# Mutating a nanobody against an MPN domain

The surface this nanobody covers is made largely of loops, with parts of helices and strands among them. It belongs to the target, an MPN domain-containing protein from Pseudomonadota.

Target sequence: MDNNIAALSYDNMDETCTLYVRSPSGRYKLASDEQILAAGRTAAESLVSQLSPVDQPTKVKQFFQAKLAGLGHECAAFLYLDSRFKPIRYIEQGSGTLSQASVYPREIVKTALRLNAAALIMAHNHPSGITEPSMADLNLTKHLKHALALIDVRLLDHVIVTAASTTSLAERGQV

Starting nanobody: DVQLVESGGGLVQPGGSLRLSCAASESISNFFAMAWYRQGPGEQRELVAVIFLDGSIDYADSVKGRFTISRDNAKNMVYLLMSNLRPEDTAVYYCNRNQLSPWGQGTQVTVSS

This is the structural model for those sequences.
């Protein structure tokens, strides 16, 4: 019998969102933090096809936060989009300190071409809890933007996520 | 739904200029892109110019050097300044946030000798 979280609510998560899992014996107990985070990642993954065109940063901030904020290490992720900004594919690519050594522009370019993407949005998490971009984040963003522009693919945003908040570099003029 | 209202079209002689305006029902700074499109008689709607949230701009080859897209976030307006107009620029012009419904009514630009 699956441990089933009947609902994961995002409308008031800090104080009133209490989730339970059903044990094999049929008893309900408090969901662990790991179970809640795993369920959130699964829910976000199942919603990728339901992300109607991503025309603004707010539509993806919560999605990336749900996918990445619970990880204990830095992870870079990419949402590939068609010419109408509809999601094609979500791919997690790169772990450890974010740099050209952990995010390979050639692989991002190959993937964009294979998917016939017209645009993409990148994201990564800061386990530190601070959403301010580092200089390495900014340099990687500029590097990827340049590489993608050579193949007519637009890097729309780089979103930095923590459990508590998100930052869109595009909203700050830093893409 | 985002409502878009285009204005500023009209009849102009070749070589003339017009400035098109686009008003949006919500803040244009919310969107990754705002763009102008045009549709001539019997033709498909085509991209003319796009301005992105980061401020970068792309133009169709046919209008480079003659058209300028801009935005005013405080007034919540997107503009298309069209210079050195040619008969082939005759079309209904639309603004949009990236080919998403609903479209506005558009504004007719007619360039005739």
């Amino acid at each position: 019998m699956d441990n089933n979280i009947a609902a994961l609510s995002y409308d008031n998560m800090d104080e009133t969102c209490t989730l339970y899992v059903r044990s094999p014996s049929g008893r309900y107990k408090l969901a662990s933090d790991e179970q809640i985070l795993a369920a959130g990642r699964t829910a976000a993954e199942s919603l990728v096809s339901q992300l109607s065109p991503v025309d603004q940063p707010t539509k993806v901030k919560q999605f990336f936060q749900a996918k990445l904020a619970g990880l204990g290490h830095e992870c870079a992720a990419f949402l590939y989009l068609d010419s109408r900004f509809k999601p094609i594919r979500y791919i997690e690519q790169g772990s450890g300190t974010l740099s050209q050594a952990s995010v390979y522009p050639r692989e991002i370019v190959k993937t964009a071409l294979r998917l016939n993407a017209a645009a993409l949005i990148m994201a990564h998490n800061h386990p530190s809890g601070i959403t301010e971009p580092s200089m390495a984040d900014l340099n990687l963003t500029k590097h990827l933007k340049h590489a993608l522009a050579l193949i007519d693919v637009r890097l729309l945003d780089h979103v930095i996520v923590t459990a508590a908040s998100t930052t869109s570099l595009a909203e700050r003029g830093q893409v | 739904d985002v409502q878009l209202v285009e204005s500023g079209g009209g009849l102009v002689q070749p070589g003339g200029s017009l400035r098109l305006s686009c008003a949006a029902s919500e803040s244009i700074s919310n969107f990754f892109a705002m763009a102008w499109y045009r549709q001539g008689p019997g033709e498909q709607r085509e991209l003319v110019a796009v301005i992105f949230l980061d401020g970068s701009i792309d133009y169709a080859d046919s209008v480079k050097g003659r058209f300028t897209i801009s935005r005013d976030n405080a007034k919540n307006m997107v503009y298309l300044l069209m210079s050195n107009l040619r008969p082939e620029d005759t079309a209904v012009y639309y603004c949009n946030r990236n080919q998403l419904s609903p479209w506005g009514q558009g504004t007719q630009v007619t360039v005739s000798s």

The binder's CDR1 loop lies along target Val54 to Pro57, CDR2 reaches target Arg154 and Leu156, and CDR3 meets target Asp55 and Ser83 to Phe85. All structures and outcomes here are computed predictions, not assay results. Each step mutates the incumbent, the best design so far, and only improvements are carried forward.

## 1. N98D

Is N98D predicted to improve binding, or is it a liability?

Result: It's a large liability. In CDR3, Asn98 hydrogen-bonds to the backbone of target Ser83 and rests against Phe85. With aspartate, the binder cannot be placed reliably, perhaps because this site tolerates a negative charge poorly.

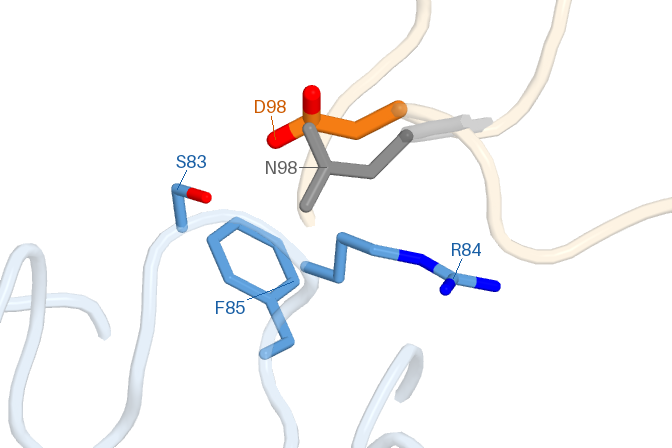
N98D laid onto the incumbent's pose, with the old side chain gray, the new one orange and target Ser83, Arg84 and Phe85 blue. These views use one predicted model apiece and draw its polar contacts as dashes; the discussion ignores those that don't recur across predictions.

## 2. R97K and L100Y

Are R97K and L100Y together an upgrade in predicted binding?

Result: No, they're a steep downgrade. In CDR3, Arg97 forms a salt bridge with target Asp55, while Leu100 touches target Pro53 and Asp55. The variant yields no trustworthy complex, and this step cannot separate the mutations' effects.

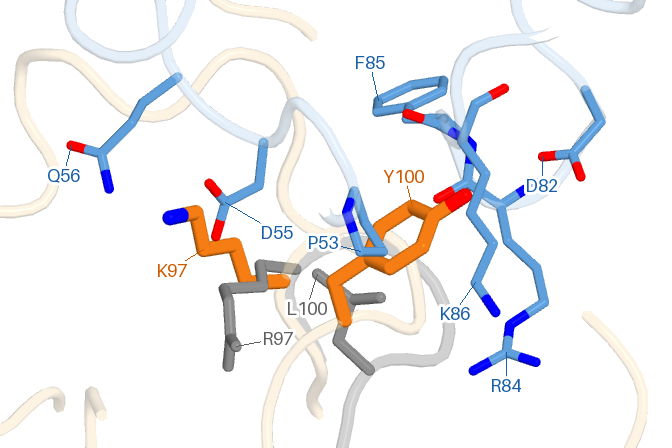
R97K and L100Y laid onto the incumbent's pose, near target Pro53, Asp55 and Phe85.

## 3. N98A

Is the target expected to be bound less tightly after N98A?

Result: No, about equally tightly, so the incumbent stays. Alanine gives up the hydrogen bond to target Ser83 but keeps Phe85, and both it and binder Leu100 gain contact with target Arg84. That bond appears replaceable.

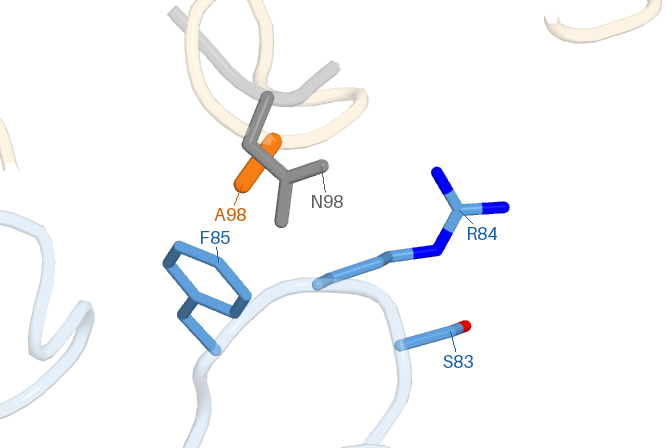
N98A beside target Ser83, Arg84 and Phe85.

## 4. N98K

Does N98K improve modelled binding, or is it a liability?

Result: It's a liability. Lysine still meets target Phe85 but loses the Ser83 bond, and binder Arg97 loses its packing against target Asp55. Since alanine manages without that bond, lysine's length or charge is the likelier problem.

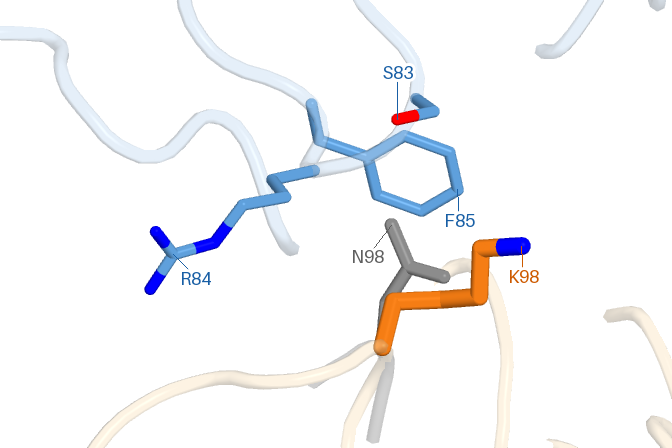
N98K beside target Ser83, Arg84 and Phe85.

## 5. F32R

Is F32R a predicted upgrade over the incumbent?

Result: No, it's a major downgrade. Phe32 in CDR1 nestles between target Val54 to Pro57 and Ile121, Leu156 and Asp157, with a backbone hydrogen bond to Asp55. Arginine leaves the pose uncertain. Its charge probably suits this partly hydrophobic pocket poorly, despite the aspartates nearby.

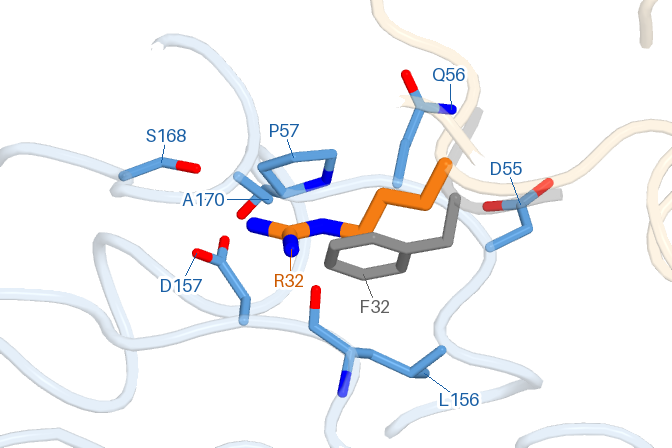
F32R laid onto the incumbent's pose, among target Asp55, Pro57, Leu156 and Asp157.

## 6. F52P and L53I

Is the target predicted to be held less tightly after F52P and L53I?

Result: Yes, far less tightly. In CDR2, Phe52 lies against target Arg154 and Leu156, whereas proline only grazes Arg154. Isoleucine keeps Leu53's contact with target Pro57 but loses Ala170 and Glu171. Binder Ser56 and Asp58 also lose their bonds to Arg154, and binder Ala33 leaves target Phe85. The loop may be distorted, though neither mutation can be singled out.

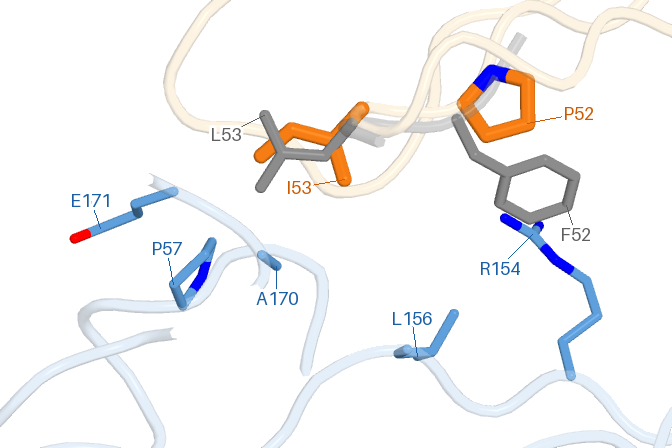
F52P and L53I with target Pro57, Arg154, Leu156, Ala170 and Glu171.

## 7. D58E

Does D58E help computed binding, or hurt it?

Result: Neither; it's neutral and is not kept. Glutamate preserves this CDR2 position's salt bridge to target Arg154, and binder Asp54 gains one there too. Either length of acidic side chain seems to serve.

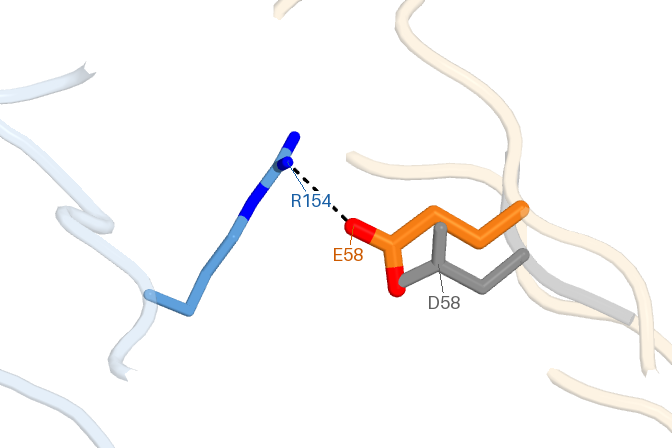
D58E beside target Arg154.

## 8. E26F and D58N

Are E26F and D58N an upgrade for predicted binding?

Result: No, they're a large downgrade. Glu26 in CDR1 only brushes target Gln56, while binder Asp58 pairs with target Arg154. No dependable pose emerges. Asparagine cannot form that salt bridge, a plausible cause, but E26F may contribute.

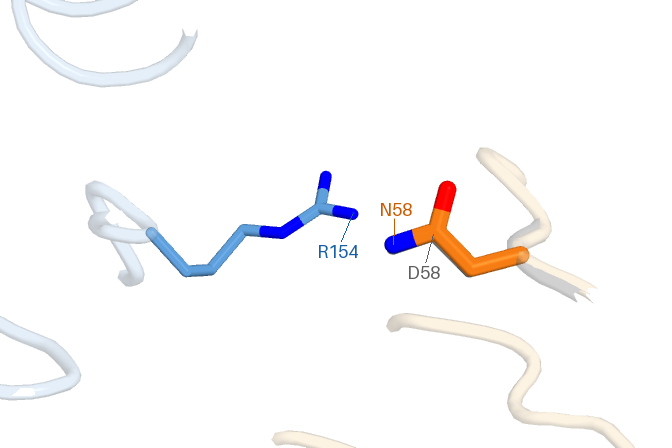
D58N laid onto the incumbent's pose, beside target Arg154.

## 9. L100Y

Will the modelled grip on the target be looser after L100Y alone?

Result: Yes, much looser. Tyrosine retains leucine's contacts with target Pro53 and Asp55, adds Val54 and Phe85, and hydrogen-bonds to the backbones of Val54 and Arg84. These richer contacts do not explain the loss. L100Y could account for step 2, leaving the effect of R97K unknown.

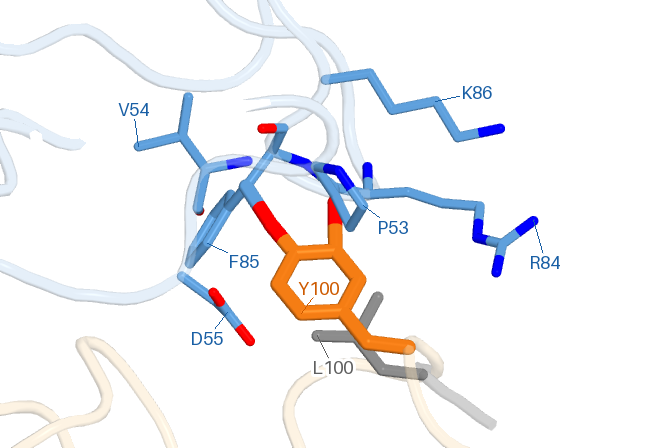
L100Y among target Pro53, Val54, Asp55, Arg84 and Phe85.

## 10. F52A

Does F52A improve predicted binding, or is it a liability?

Result: It's a liability. Alanine loses target Leu156 and scarcely reaches Arg154, suggesting that the ring's broad surface matters. Binder Asp54 picks up target Val175, but binder Ala33 and Gln99 part from target Phe85 and Arg84, respectively.

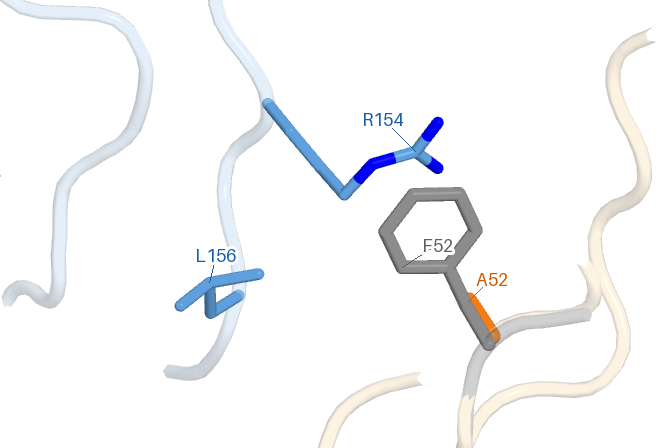
F52A beside target Arg154 and Leu156.

## 11. F32L

Is F32L an upgrade in computed binding?

Result: No, it's a severe downgrade. Leucine keeps the backbone bond to target Asp55 and finds Phe85, but loses Gln56, Ile121, Leu156 and Asp157. Being hydrophobic is apparently not enough without the ring's reach into the pocket.

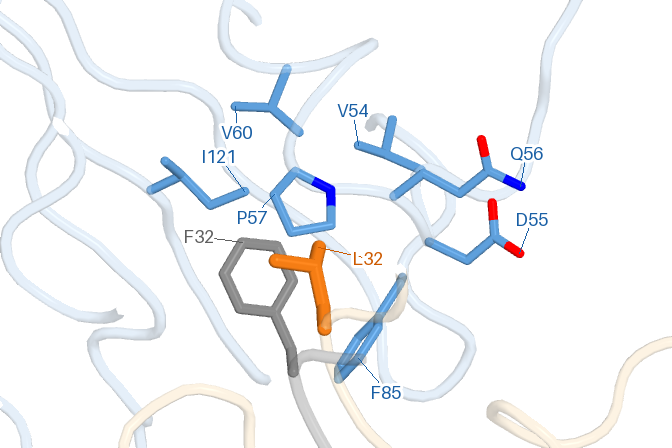
F32L among target Val54, Asp55, Pro57, Phe85 and Ile121.

## 12. D58W and N98D

Is binding expected to weaken after D58W and N98D?

Result: Yes, greatly. The mutations remove the acid that pairs with target Arg154 and the amide that bonds to target Ser83, and the binder's placement becomes unreliable. N98D is already very damaging alone, so little can be concluded about tryptophan.

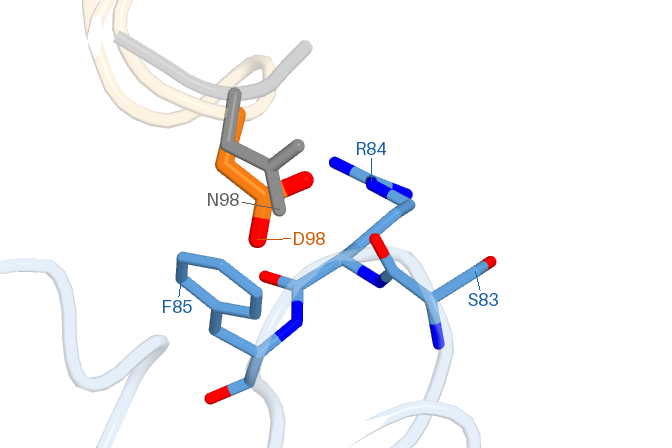
N98D laid onto the incumbent's pose, near target Ser83, Arg84 and Phe85.

## 13. F31N

Does F31N benefit modelled binding, or is it a liability?

Result: It's a serious liability. Phe31 in CDR1 covers target Asp55 and Gln56. With the smaller, polar asparagine there is no credible pose to inspect, but the ring may help seat CDR1 on this target loop.

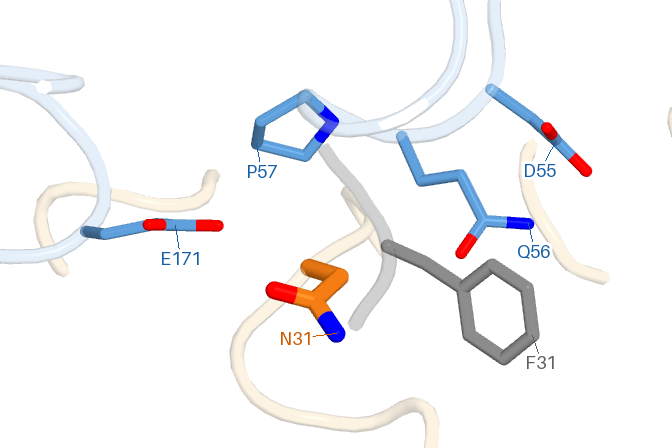
F31N laid onto the incumbent's pose, near target Asp55, Gln56 and Pro57.

## 14. F52V

Is F52V a predicted upgrade over the incumbent?

Result: No, it's a downgrade. Valine touches target Arg154 but misses Leu156. Binder Ser56 loses its hydrogen bond to Arg154, and binder Gln99 leaves target Arg84. Like alanine and proline, valine seems too short to replace the ring.

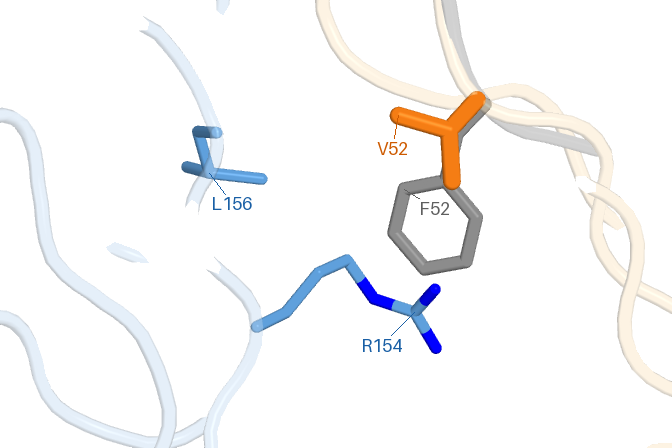
F52V beside target Arg154 and Leu156.

## 15. N98E

Is the target predicted to be bound less tightly after N98E?

Result: Yes, far less tightly. Glutamate keeps target Phe85 but not the Ser83 bond, and binder Phe31 and Arg97 lose packing against target Asp55. Aspartate, lysine and glutamate all fare worse than alanine here, which points to charge as the difficulty.

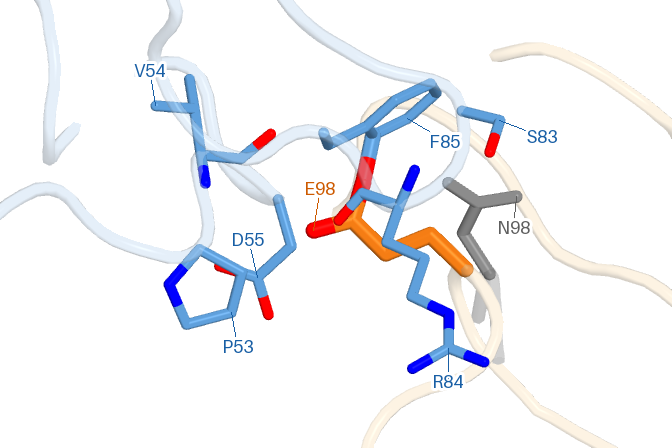
N98E with target Asp55, Ser83, Arg84 and Phe85.

## 16. F32Y

Does F32Y improve predicted binding, or is it a liability?

Result: It improves binding, and the variant becomes the incumbent. Tyrosine preserves phenylalanine's pocket contacts and backbone bond while adding a hydrogen bond to target Asp157. Binder Asp54 also gains contact with target Val175. The benefit probably comes from keeping the ring while giving the pocket's aspartate a hydroxyl partner.

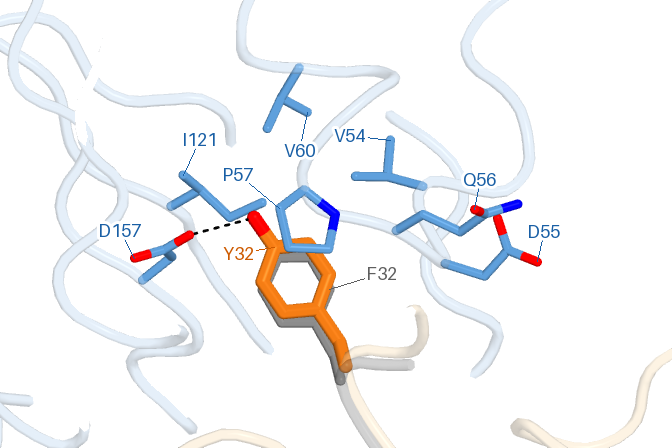
F32Y among target Asp55, Pro57, Ile121 and Asp157.

## 17. D54S and L100R

Are D54S and L100R an upgrade in modelled binding?

Result: Yes, they're an upgrade, and both are kept. In CDR2, serine trades Asp54's salt bridge to target Lys145 and contact with Val175 for contact with Ala170. In CDR3, Arg100 still touches target Pro53 and forms a salt bridge with Asp55, which leucine only leaned on.

Binder Asn30 gains hydrogen bonds to target Thr58 and contact with Gln56. Meanwhile, binder Tyr32 leaves target Val54, and binder Ser56 loses its bond to target Arg154. The new charge pair may help, but neither mutation is tested alone.

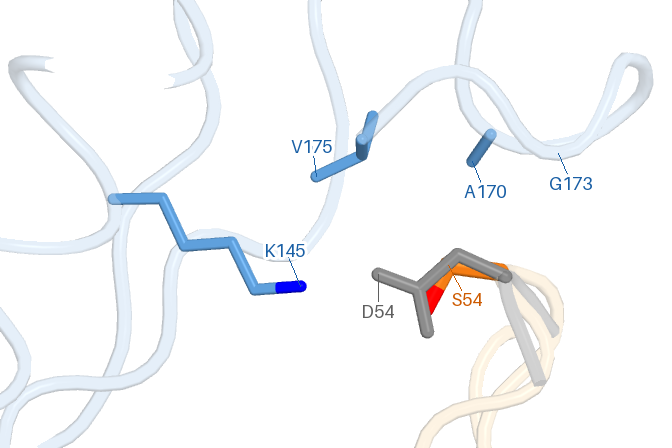
D54S with target Lys145, Ala170, Gly173 and Val175.

## What does this target want from a binder?

The best design carries F32Y, D54S and L100R. It is predicted to bind far better than the starting nanobody, and its interface is modelled with confidence.

Final nanobody: DVQLVESGGGLVQPGGSLRLSCAASESISNFYAMAWYRQGPGEQRELVAVIFLSGSIDYADSVKGRFTISRDNAKNMVYLLMSNLRPEDTAVYYCNRNQRSPWGQGTQVTVSS

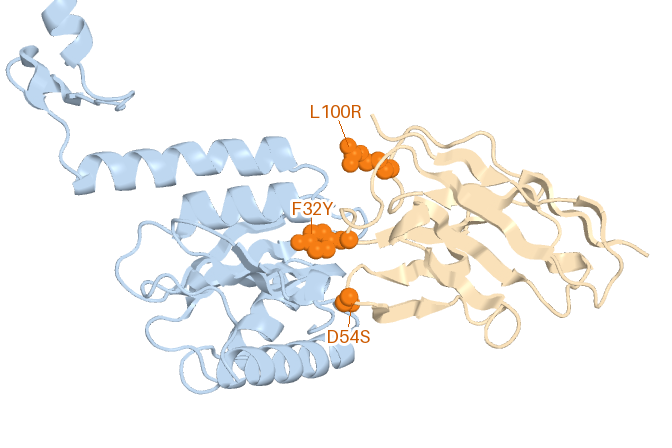
The whole final complex, with the target pale blue, the binder pale orange and the side chains changed by F32Y, D54S and L100R as orange spheres.

The predictions favor aromatic rings at binder positions 31, 32 and 52. Tyrosine does best at 32, reaching target Ile121 and Leu156 while bonding to Asp157. Phenylalanine suits 31, against target Gln56, and 52, across target Arg154 and Leu156.

Around these rings, they favor complementary charges: an acid at binder position 58 for target Arg154, and arginines at 97 and 100 for target Asp55. This evidence is less direct, since position 97 never changes alone, the acid at 58 is removed only in paired mutations, and Arg100 arrives with Ser54. Position 98, beside target Phe85, does best with a compact, uncharged residue such as asparagine or alanine.

The predictions disfavor charge at binder position 98, especially negative charge, along with leucine or arginine at 32, asparagine at 31 and small side chains at 52. They also disfavor tyrosine at 100, even though it touches more of the target.